# An antibody Fv against a Corynebacterium transcriptional regulator

The target, a transcriptional regulator from Corynebacterium: MKPKIIDAESGRELWTAIECAEFSGTARGTFTSYAGRGRAPKPVAKLHGLTLWDSQTIEEWVDDRAAGNKGLINSEETVAVAN

The starting antibody Fv: VH: EVQLVESGGGLVQPGGSLRLSCAASGFTFSYRYMNWVRQAPGKGLEWVGEIRRSSKGITTHYAESVKGRFTISRDDSKNSLYLQMNSLKTEDTAVYYCARLQIPLFPEPGEKLEGDPWGQGTTVTVSS VL: DIVMTQTPLSLSVTPGQPASISCKSSQSIVNNYGTSVLNWVLQKPGQSPQRLIYEVSNRDSGVPDRFSGSGSGTDFTLKISRVEAEDVGVYYCMQMFQLYTFGQGTKLEIK

Modelled complex:
Amino acid sequence: MKPKIIDAESGRELWTAIECAEFSGTARGTFTSYAGRGRAPKPVAKLHGLTLWDSQTIEEWVDDRAAGNKGLINSEETVAVAN
Amino acid sequence: EVQLVESGGGLVQPGGSLRLSCAASGFTFSYRYMNWVRQAPGKGLEWVGEIRRSSKGITTHYAESVKGRFTISRDDSKNSLYLQMNSLKTEDTAVYYCARLQIPLFPEPGEKLEGDPWGQGTTVTVSS
Amino acid sequence: DIVMTQTPLSLSVTPGQPASISCKSSQSIVNNYGTSVLNWVLQKPGQSPQRLIYEVSNRDSGVPDRFSGSGSGTDFTLKISRVEAEDVGVYYCMQMFQLYTFGQGTKLEIK
Repeated sequence: MKPKIIDAESGRELWTAIECAEFSGTARGTFTSYAGRGRAPKPVAKLHGLTLWDSQTIEEWVDDRAAGNKGLINSEETVAVAN
Repeated sequence: EVQLVESGGGLVQPGGSLRLSCAASGFTFSYRYMNWVRQAPGKGLEWVGEIRRSSKGITTHYAESVKGRFTISRDDSKNSLYLQMNSLKTEDTAVYYCARLQIPLFPEPGEKLEGDPWGQGTTVTVSS
Repeated sequence: DIVMTQTPLSLSVTPGQPASISCKSSQSIVNNYGTSVLNWVLQKPGQSPQRLIYEVSNRDSGVPDRFSGSGSGTDFTLKISRVEAEDVGVYYCMQMFQLYTFGQGTKLEIK
């Protein structure tokens, strides 16, 4: 089972530090260190003590970092999500 | 324990089509970049392509040798990665691996990463 | 297309002796953050490939410290300080800067 946290108004997925680390490919504590040093996007909410980030903002942050790997960004093709 | 298991390999004639599958477990599949890498008999490794989740949706990249003929897709509800191979050539004969390859974009001093997981491979033979 | 050239293509080593493998890229693989995006991958006989080293010199978890990587820009080296029987296989360098390409591989054998 993998529960999801959704902003009820926007429908956007919200992530804890664990999901952010997993998506960005860092060790579980590394994302927290980046956030604590102001090097990650700001969180957008807390739910029962859990700090939450907007998943789209984290995706953009990862994409911006990946843009430093010149070839991948310039040759990307976008496809529809398979369901 | 991360696992990747490829299936769908077989014998096919030139010009034919084949679809490979990779079943993933032990990690949040929908968050991760996934790749296909192949190895022709007696030859080295060749990257085929990748698929990832991005802020613009699902994005793909392909090696020039397969672009236009191969399509990578994923079904996150089934933790499955796919490779649709069309217009197959004898040069496409290889063992095909799925792999979770990742560039470490956010370095942290002292961090040791787990290695990239690879499947055991599935064999595609393109022959008359 | 970035070509990765390995030297030598085959290496036969007495157990306990060092081994060294060179990898050269046809152009710089340094990203905008100053990091050379060069990995080393080992394929042991009959097994799937496994990453040993990422970004030139960082060993993955579980990789023995007798493996070390060095280099920058276009010239890279993998060293094994004391070769053991379990180290046999084919070693590939791999760039992940612009699309992904592998070197030809270096087959390491025990003599």

The site is largely helical. The heavy chain meets a patch around target Trp15 and Phe23, a pocket lined by Tyr34, Trp61 and Val62, and an acidic stretch including Glu59 and Asp63. The light chain lies against the helix end at target Gly68 and Asn69 and the loop beyond it.

Binder residues are marked HC or LC for heavy or light chain, and unmarked residues belong to the target. Numbering runs sequentially along each chain. All structures and binding effects here are predicted by computation, and none is measured at the bench. Each mutant is made from, and compared with, the best design so far, called the working design.

## The heavy-chain loops

HC Phe106→Leu changes a CDR-H3 ring that nestles among Ser24, Thr26, Tyr34, Trp61, Val62 and Arg65. The replacement is predicted to be harmless but brings no gain, so it is not kept. Leucine retains only the contact with Arg65, and the contacts do not explain why losing so much packing costs so little.

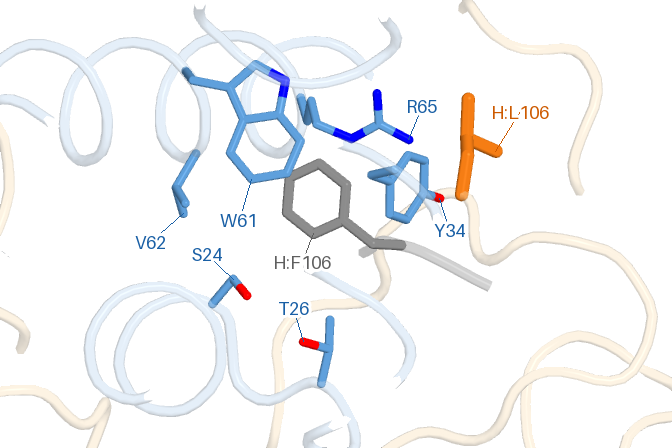
HC Phe106→Leu, with the old side chain gray, the new one orange, and target residues including Tyr34, Trp61 and Arg65 blue. Dashes in these pictures mark polar contacts in a single prediction; the description keeps to bonds found in a majority of the models.

In CDR-H2, HC Ser55→His replaces a serine that rests against Glu59 and Glu60 and hydrogen-bonds to Asp63 through both backbone and side chain. The mutant scores level with the working design, and serine stays. Histidine preserves these interactions and adds packing against Asp63, while HC-distant LC Phe97 loses touch with Asn69. There seems to be room for a larger polar residue here.

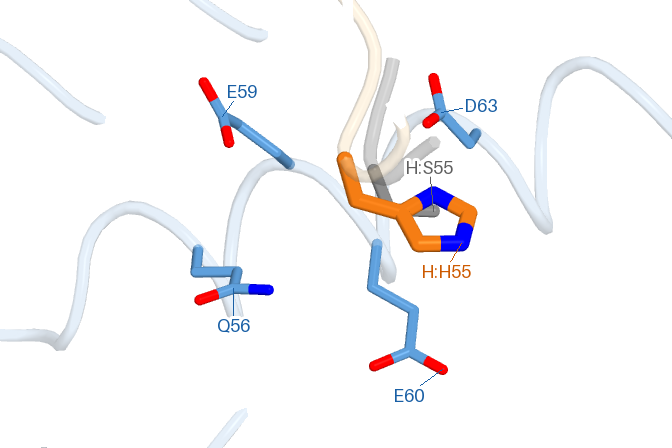
HC Ser55→His beside Glu59, Glu60 and Asp63.

HC Glu111→Asp shortens a CDR-H3 side chain that only grazes Ala27 and Thr30. This mutant is expected to be a stronger binder and becomes the working design. Aspartate just brushes Thr30, and HC Pro107 loses its backbone hydrogen bond to Tyr34, so the contacts offer no clear reason for the gain.

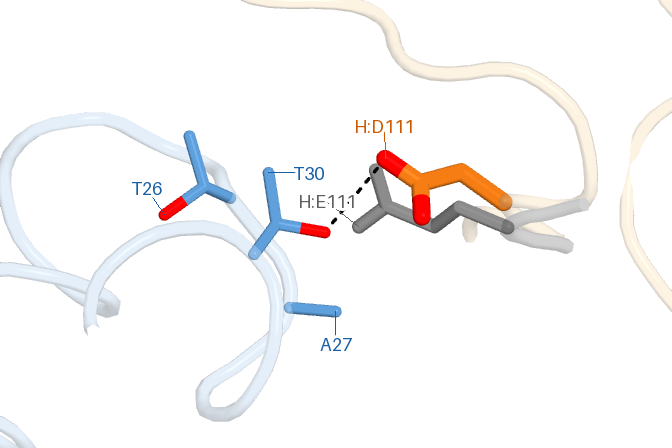
HC Glu111→Asp near Thr26, Ala27 and Thr30.

HC Arg52→Tyr replaces a CDR-H2 arginine that forms a salt bridge with Glu76. Predicted binding is essentially unchanged, and the working design stands. Tyrosine hardly reaches Glu76, while HC Leu105 picks up a contact with Asn69. The salt bridge apparently contributes little.

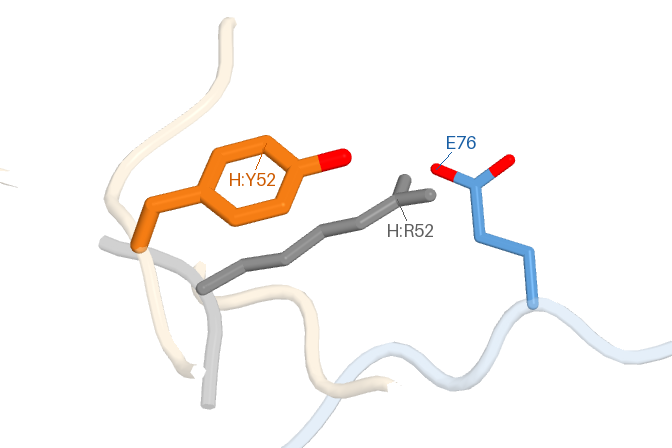
HC Arg52→Tyr with Glu76.

Next door, HC Arg53→Tyr alters a residue that lies against Phe23 and pairs its charge with Glu59. The mutant scores below the working design and is dropped. It cannot be placed reliably on the target, so its contacts are unknown. Plausibly, a neutral ring cannot stand in for a long, positive side chain beside this acidic surface.

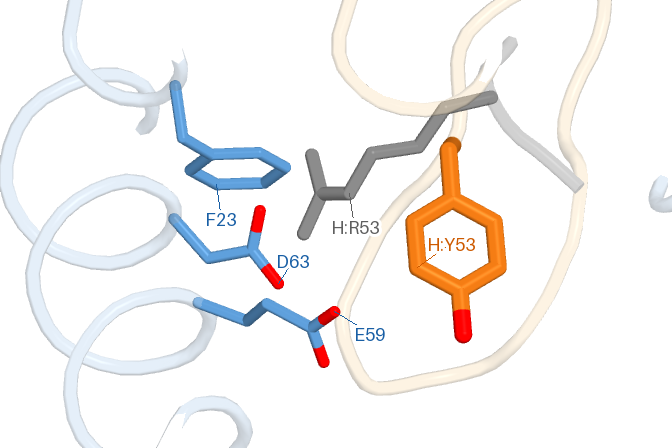
HC Arg53→Tyr with Phe23, Glu59 and Asp63.

HC Tyr31→Phe and HC Ser55→Tyr come together. In the working design, the CDR-H1 tyrosine sits against Trp15, Glu22 and Phe23, and the serine now touches only Glu59. The pair is predicted to be neutral and is not carried forward. Phenylalanine covers the same patch plus Glu19, while the new tyrosine meets Glu60 and Asp63, with a backbone hydrogen bond to the latter. The ring at HC 31 may matter more than its hydroxyl, though the two replacements could offset each other.

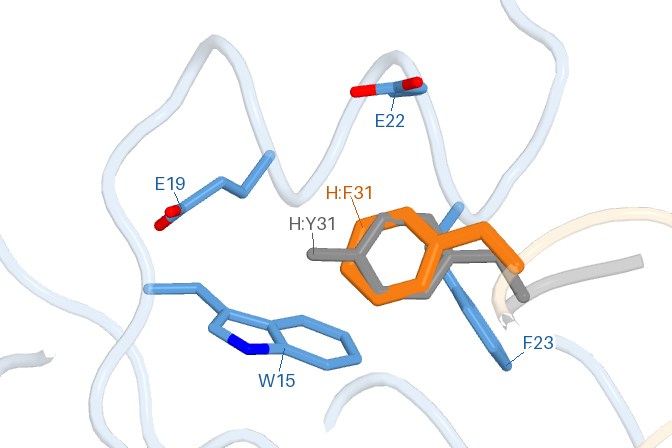
HC Tyr31→Phe against Trp15, Glu19, Glu22 and Phe23.

HC Ser55→Asp puts a carboxylate where serine touches Glu59. The result is expected to be a weaker binder and is set aside. Aspartate lies close to Glu13 and Glu59, and the Fv shifts. HC Arg52 and HC Thr59 lose their interactions with Glu76, and HC Ile58 loses its backbone hydrogen bond with Val79. Since histidine and tyrosine are accommodated here, charge repulsion is a likelier cause than size.

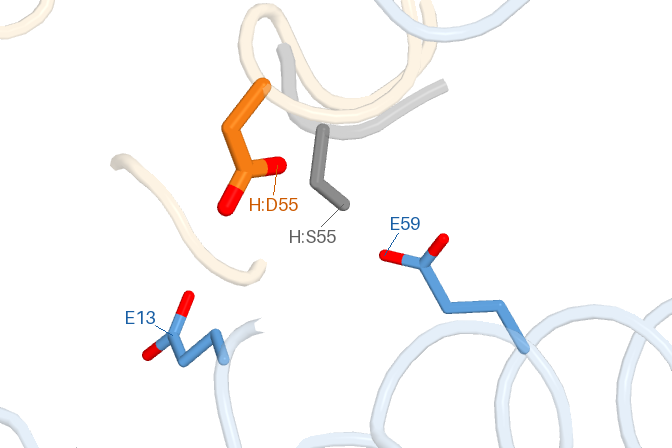
HC Ser55→Asp near Glu13 and Glu59, with the old binder superposed on the new pose.

HC Tyr33→Asn changes a CDR-H1 residue with no consistent target contact. It is predicted to be helpful and joins the working design. Asparagine makes only a glancing contact with Asn83, but the Fv repositions, giving up the salt bridges from HC Arg52 to Glu76 and HC Arg53 to Glu59, along with the contact between HC Thr59 and Glu76. Removing a bulky ring may let the loops settle differently, although the contacts alone do not account for the gain.

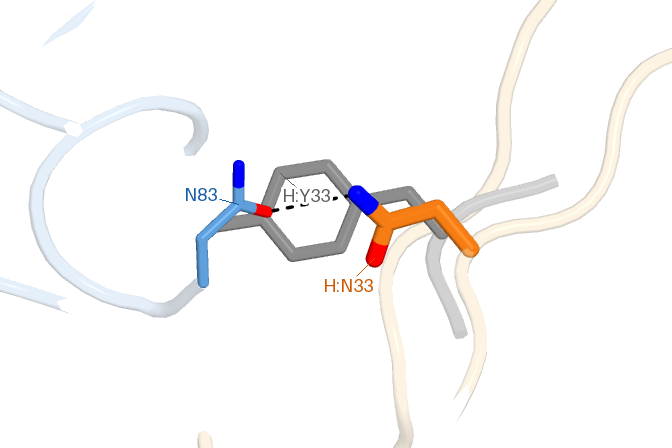
HC Tyr33→Asn with Asn83.

HC Arg52→Leu revisits an arginine that by now has no lasting partner on the target. The mutant scores above the working design and takes its place. Leucine finds no steady partner either, and HC Thr28 loses a hydrogen bond to Lys2. The benefit is probably indirect, perhaps through the shape of CDR-H2. Tyrosine gave no gain here in the earlier pose, so simply removing the charge may not be enough.

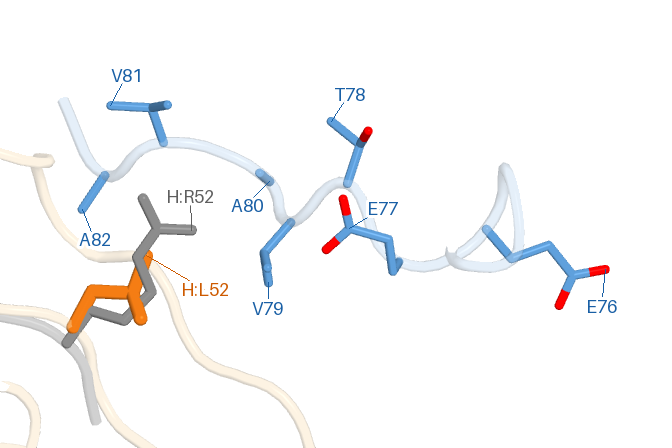
HC Arg52→Leu with the target segment from Glu76 to Ala82.

## CDR-L1 and the helix end

LC Thr35→Asn exchanges one small polar residue for another at a position that does not regularly engage the target. The replacement makes no appreciable difference to predicted binding and is left out. Asparagine is equally disengaged, which probably explains the result.

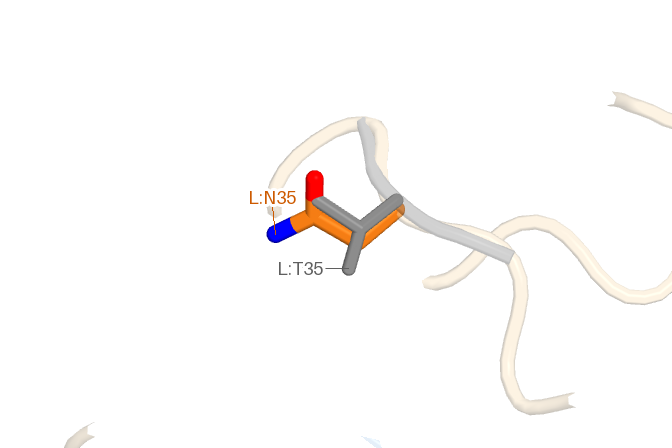
LC Thr35→Asn, with no target residue near enough to be shown.

LC Asn32→Gln lengthens a residue that lies against Gly68 and shares a backbone-to-backbone hydrogen bond with it. The mutant scores on a par with the working design, which keeps its asparagine. Glutamine makes the same contacts, as one would expect if the main chain does most of the work.

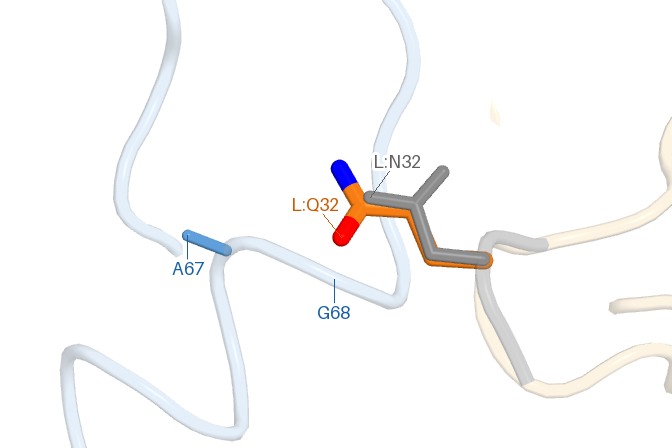
LC Asn32→Gln beside Ala67 and Gly68.

## CDR-H3 and the neighboring loops

HC Arg32→Pro is combined with HC Asp111→Glu, which restores the starting residue. The CDR-H1 arginine hydrogen-bonds to the backbone of Glu22 and Phe23, while the aspartate now touches Ala27 and hydrogen-bonds to Thr30. The double mutant is expected to be a stronger binder, and both replacements are kept.

Proline has no regular target contact, but glutamate packs against both Ala27 and Thr30, hydrogen-bonding to the backbone of the first as well as to the second. Nearby, HC Pro107 regains its backbone bond to Tyr34, HC Leu105 reaches Asn69 and HC Glu108 meets Thr30. In exchange, hydrogen bonds from HC Ser55 to Glu59 and HC Glu108 to Tyr34 disappear, as does the contact of HC Ile103 with Asn69. Proline may stiffen CDR-H1, and glutamate's reach may suit this pose better than the earlier one, where aspartate was preferred. Neither can be credited alone.

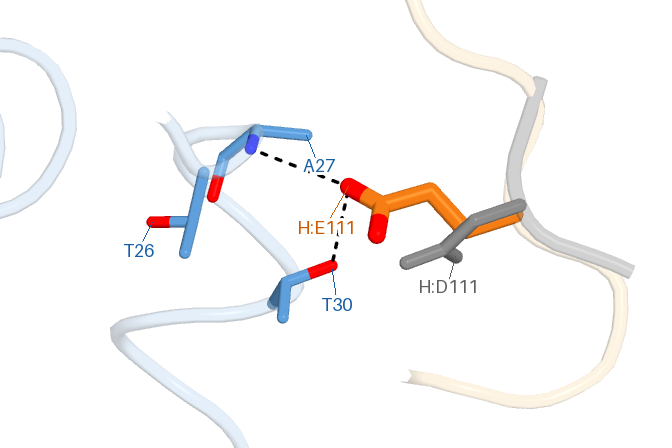
HC Asp111→Glu near Thr26, Ala27 and Thr30.

HC Pro104→Arg puts a long, charged side chain at a CDR-H3 position with no stable hold on the target. It is predicted to be harmless, without benefit, and proline stays. Arginine only skims Asn69. HC Ile103 gains contacts with Asn69 and Lys70, and LC Tyr33 with Asn69, while HC Glu111 loses packing against Thr30. These adjustments may roughly cancel.

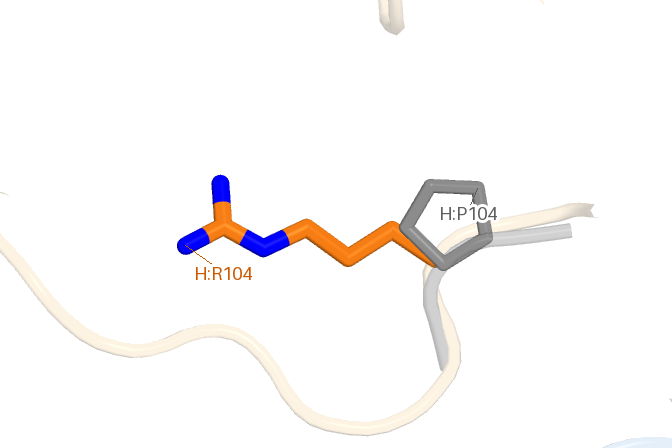
HC Pro104→Arg, with no target residue close enough to be drawn.

HC Leu105→His is paired with LC Val37→Trp. The leucine lies across Arg65, Ala66 and Asn69 and makes a backbone hydrogen bond to Arg65, whereas the CDR-L1 valine scarcely reaches Asn69. Together the replacements are predicted to be harmful, and both are discarded.

The pose moves. Histidine meets Ser24, Val62 and Ala66, with a backbone bond to Ser24, and tryptophan also leans on Ala66. Contacts appear with Glu59 and Gly25, but HC Phe106 loses Val62, HC Pro107 loses its bond to Tyr34, and HC Lys56 no longer packs against Asp63. Either the polar histidine or the bulky tryptophan could be unseating CDR-H3.

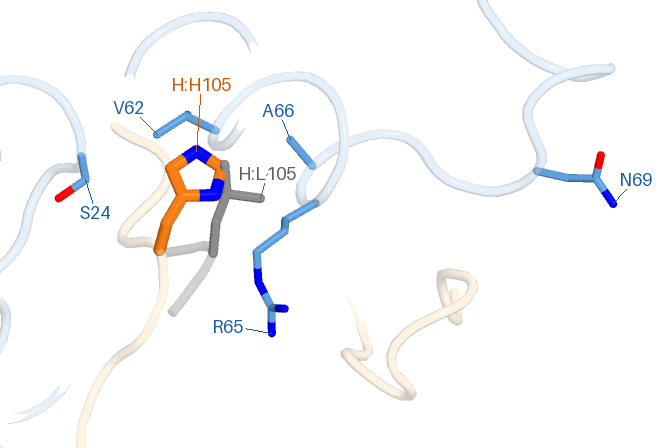
HC Leu105→His among Ser24, Val62, Arg65, Ala66 and Asn69.

LC Tyr33→Phe removes the hydroxyl from a ring that rests on Arg65 and Gly68 and hydrogen-bonds to the Arg65 backbone. The mutant scores about the same as the working design, so tyrosine remains. Phenylalanine keeps the packing without the hydrogen bond, suggesting that the bond adds little.

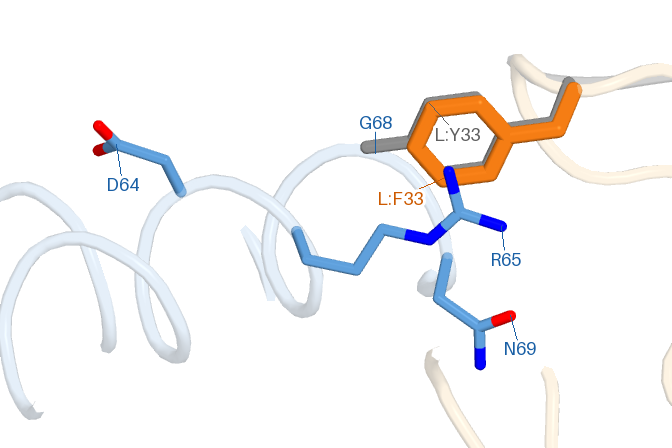
LC Tyr33→Phe beside Asp64, Arg65, Gly68 and Asn69.

HC Phe106→Tyr comes with LC Asn31→His. The phenylalanine still occupies the pocket around Tyr34, Trp61 and Val62, and the asparagine both touches and hydrogen-bonds to Asn69. This mutant is expected to be a far weaker binder and is rejected.

Tyrosine packs against only Tyr34 and Trp61, with a backbone bond to Tyr34, and histidine touches Asn69 without hydrogen-bonding. HC Leu105 leaves Arg65, Ala66 and Asn69 for Ser24 and Trp61, while HC Arg53 gains contact with Glu59. A hydroxyl may be hard to fit in this partly hydrophobic pocket, or the lost bond to Asn69 may matter. The pairing cannot separate these explanations.

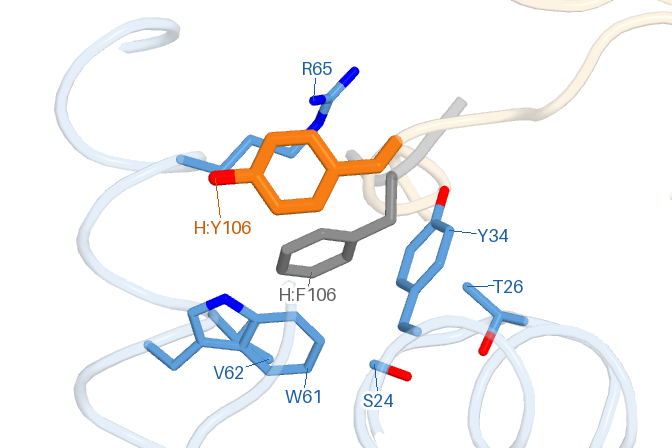
HC Phe106→Tyr among Ser24, Thr26, Tyr34, Trp61, Val62 and Arg65.

## The whole interface

The best design overall: VH: EVQLVESGGGLVQPGGSLRLSCAASGFTFSYPNMNWVRQAPGKGLEWVGEILRSSKGITTHYAESVKGRFTISRDDSKNSLYLQMNSLKTEDTAVYYCARLQIPLFPEPGEKLEGDPWGQGTTVTVSS VL: DIVMTQTPLSLSVTPGQPASISCKSSQSIVNNYGTSVLNWVLQKPGQSPQRLIYEVSNRDSGVPDRFSGSGSGTDFTLKISRVEAEDVGVYYCMQMFQLYTFGQGTKLEIK

It differs from the start by HC Arg32→Pro, HC Tyr33→Asn and HC Arg52→Leu, with HC 111 back to glutamate. It is expected to be a far stronger binder than the starting Fv, and its interface is modelled with confidence.

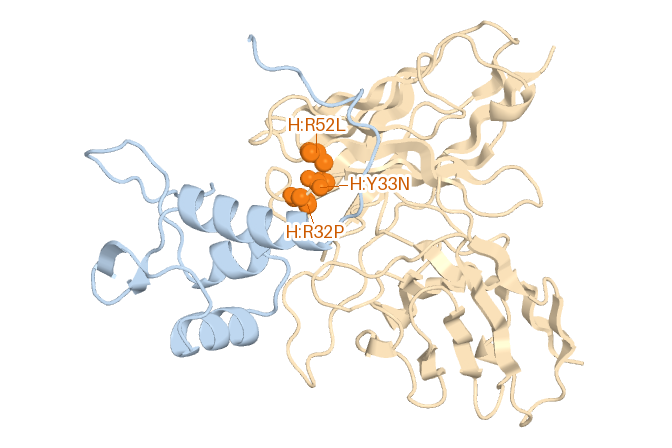
The final complex, with the target pale blue, the binder pale orange, and side chains that differ from the start shown as orange spheres.

The predictions favor a CDR-H3 with a nonpolar center and acidic side chains beside it. HC Leu105 lies along Arg65, Ala66 and Asn69, and HC Phe106 fills the pocket at Tyr34 and Trp61, where leucine is also tolerated. HC Glu108 pairs with Arg37, and HC Glu111 reaches Ala27 and Thr30.

Around this center, the favored design has aromatic rings at HC 31 and LC 33, whose hydroxyls appear dispensable. HC Arg53 and HC Lys56 offer positive charge to Asp63, LC Asn31 hydrogen-bonds to Asn69, and the backbones of LC 32 and LC 97 hold Gly68 and Gly71. Smaller residues at HC 33 and HC 52, asparagine and leucine respectively, are favored despite making little or no direct contact.

The predictions argue against an acid at HC 55 and against trading HC Arg53 for tyrosine. They also disfavor histidine at HC 105 together with tryptophan at LC 37 and, most strongly, tyrosine at HC 106 together with histidine at LC 31.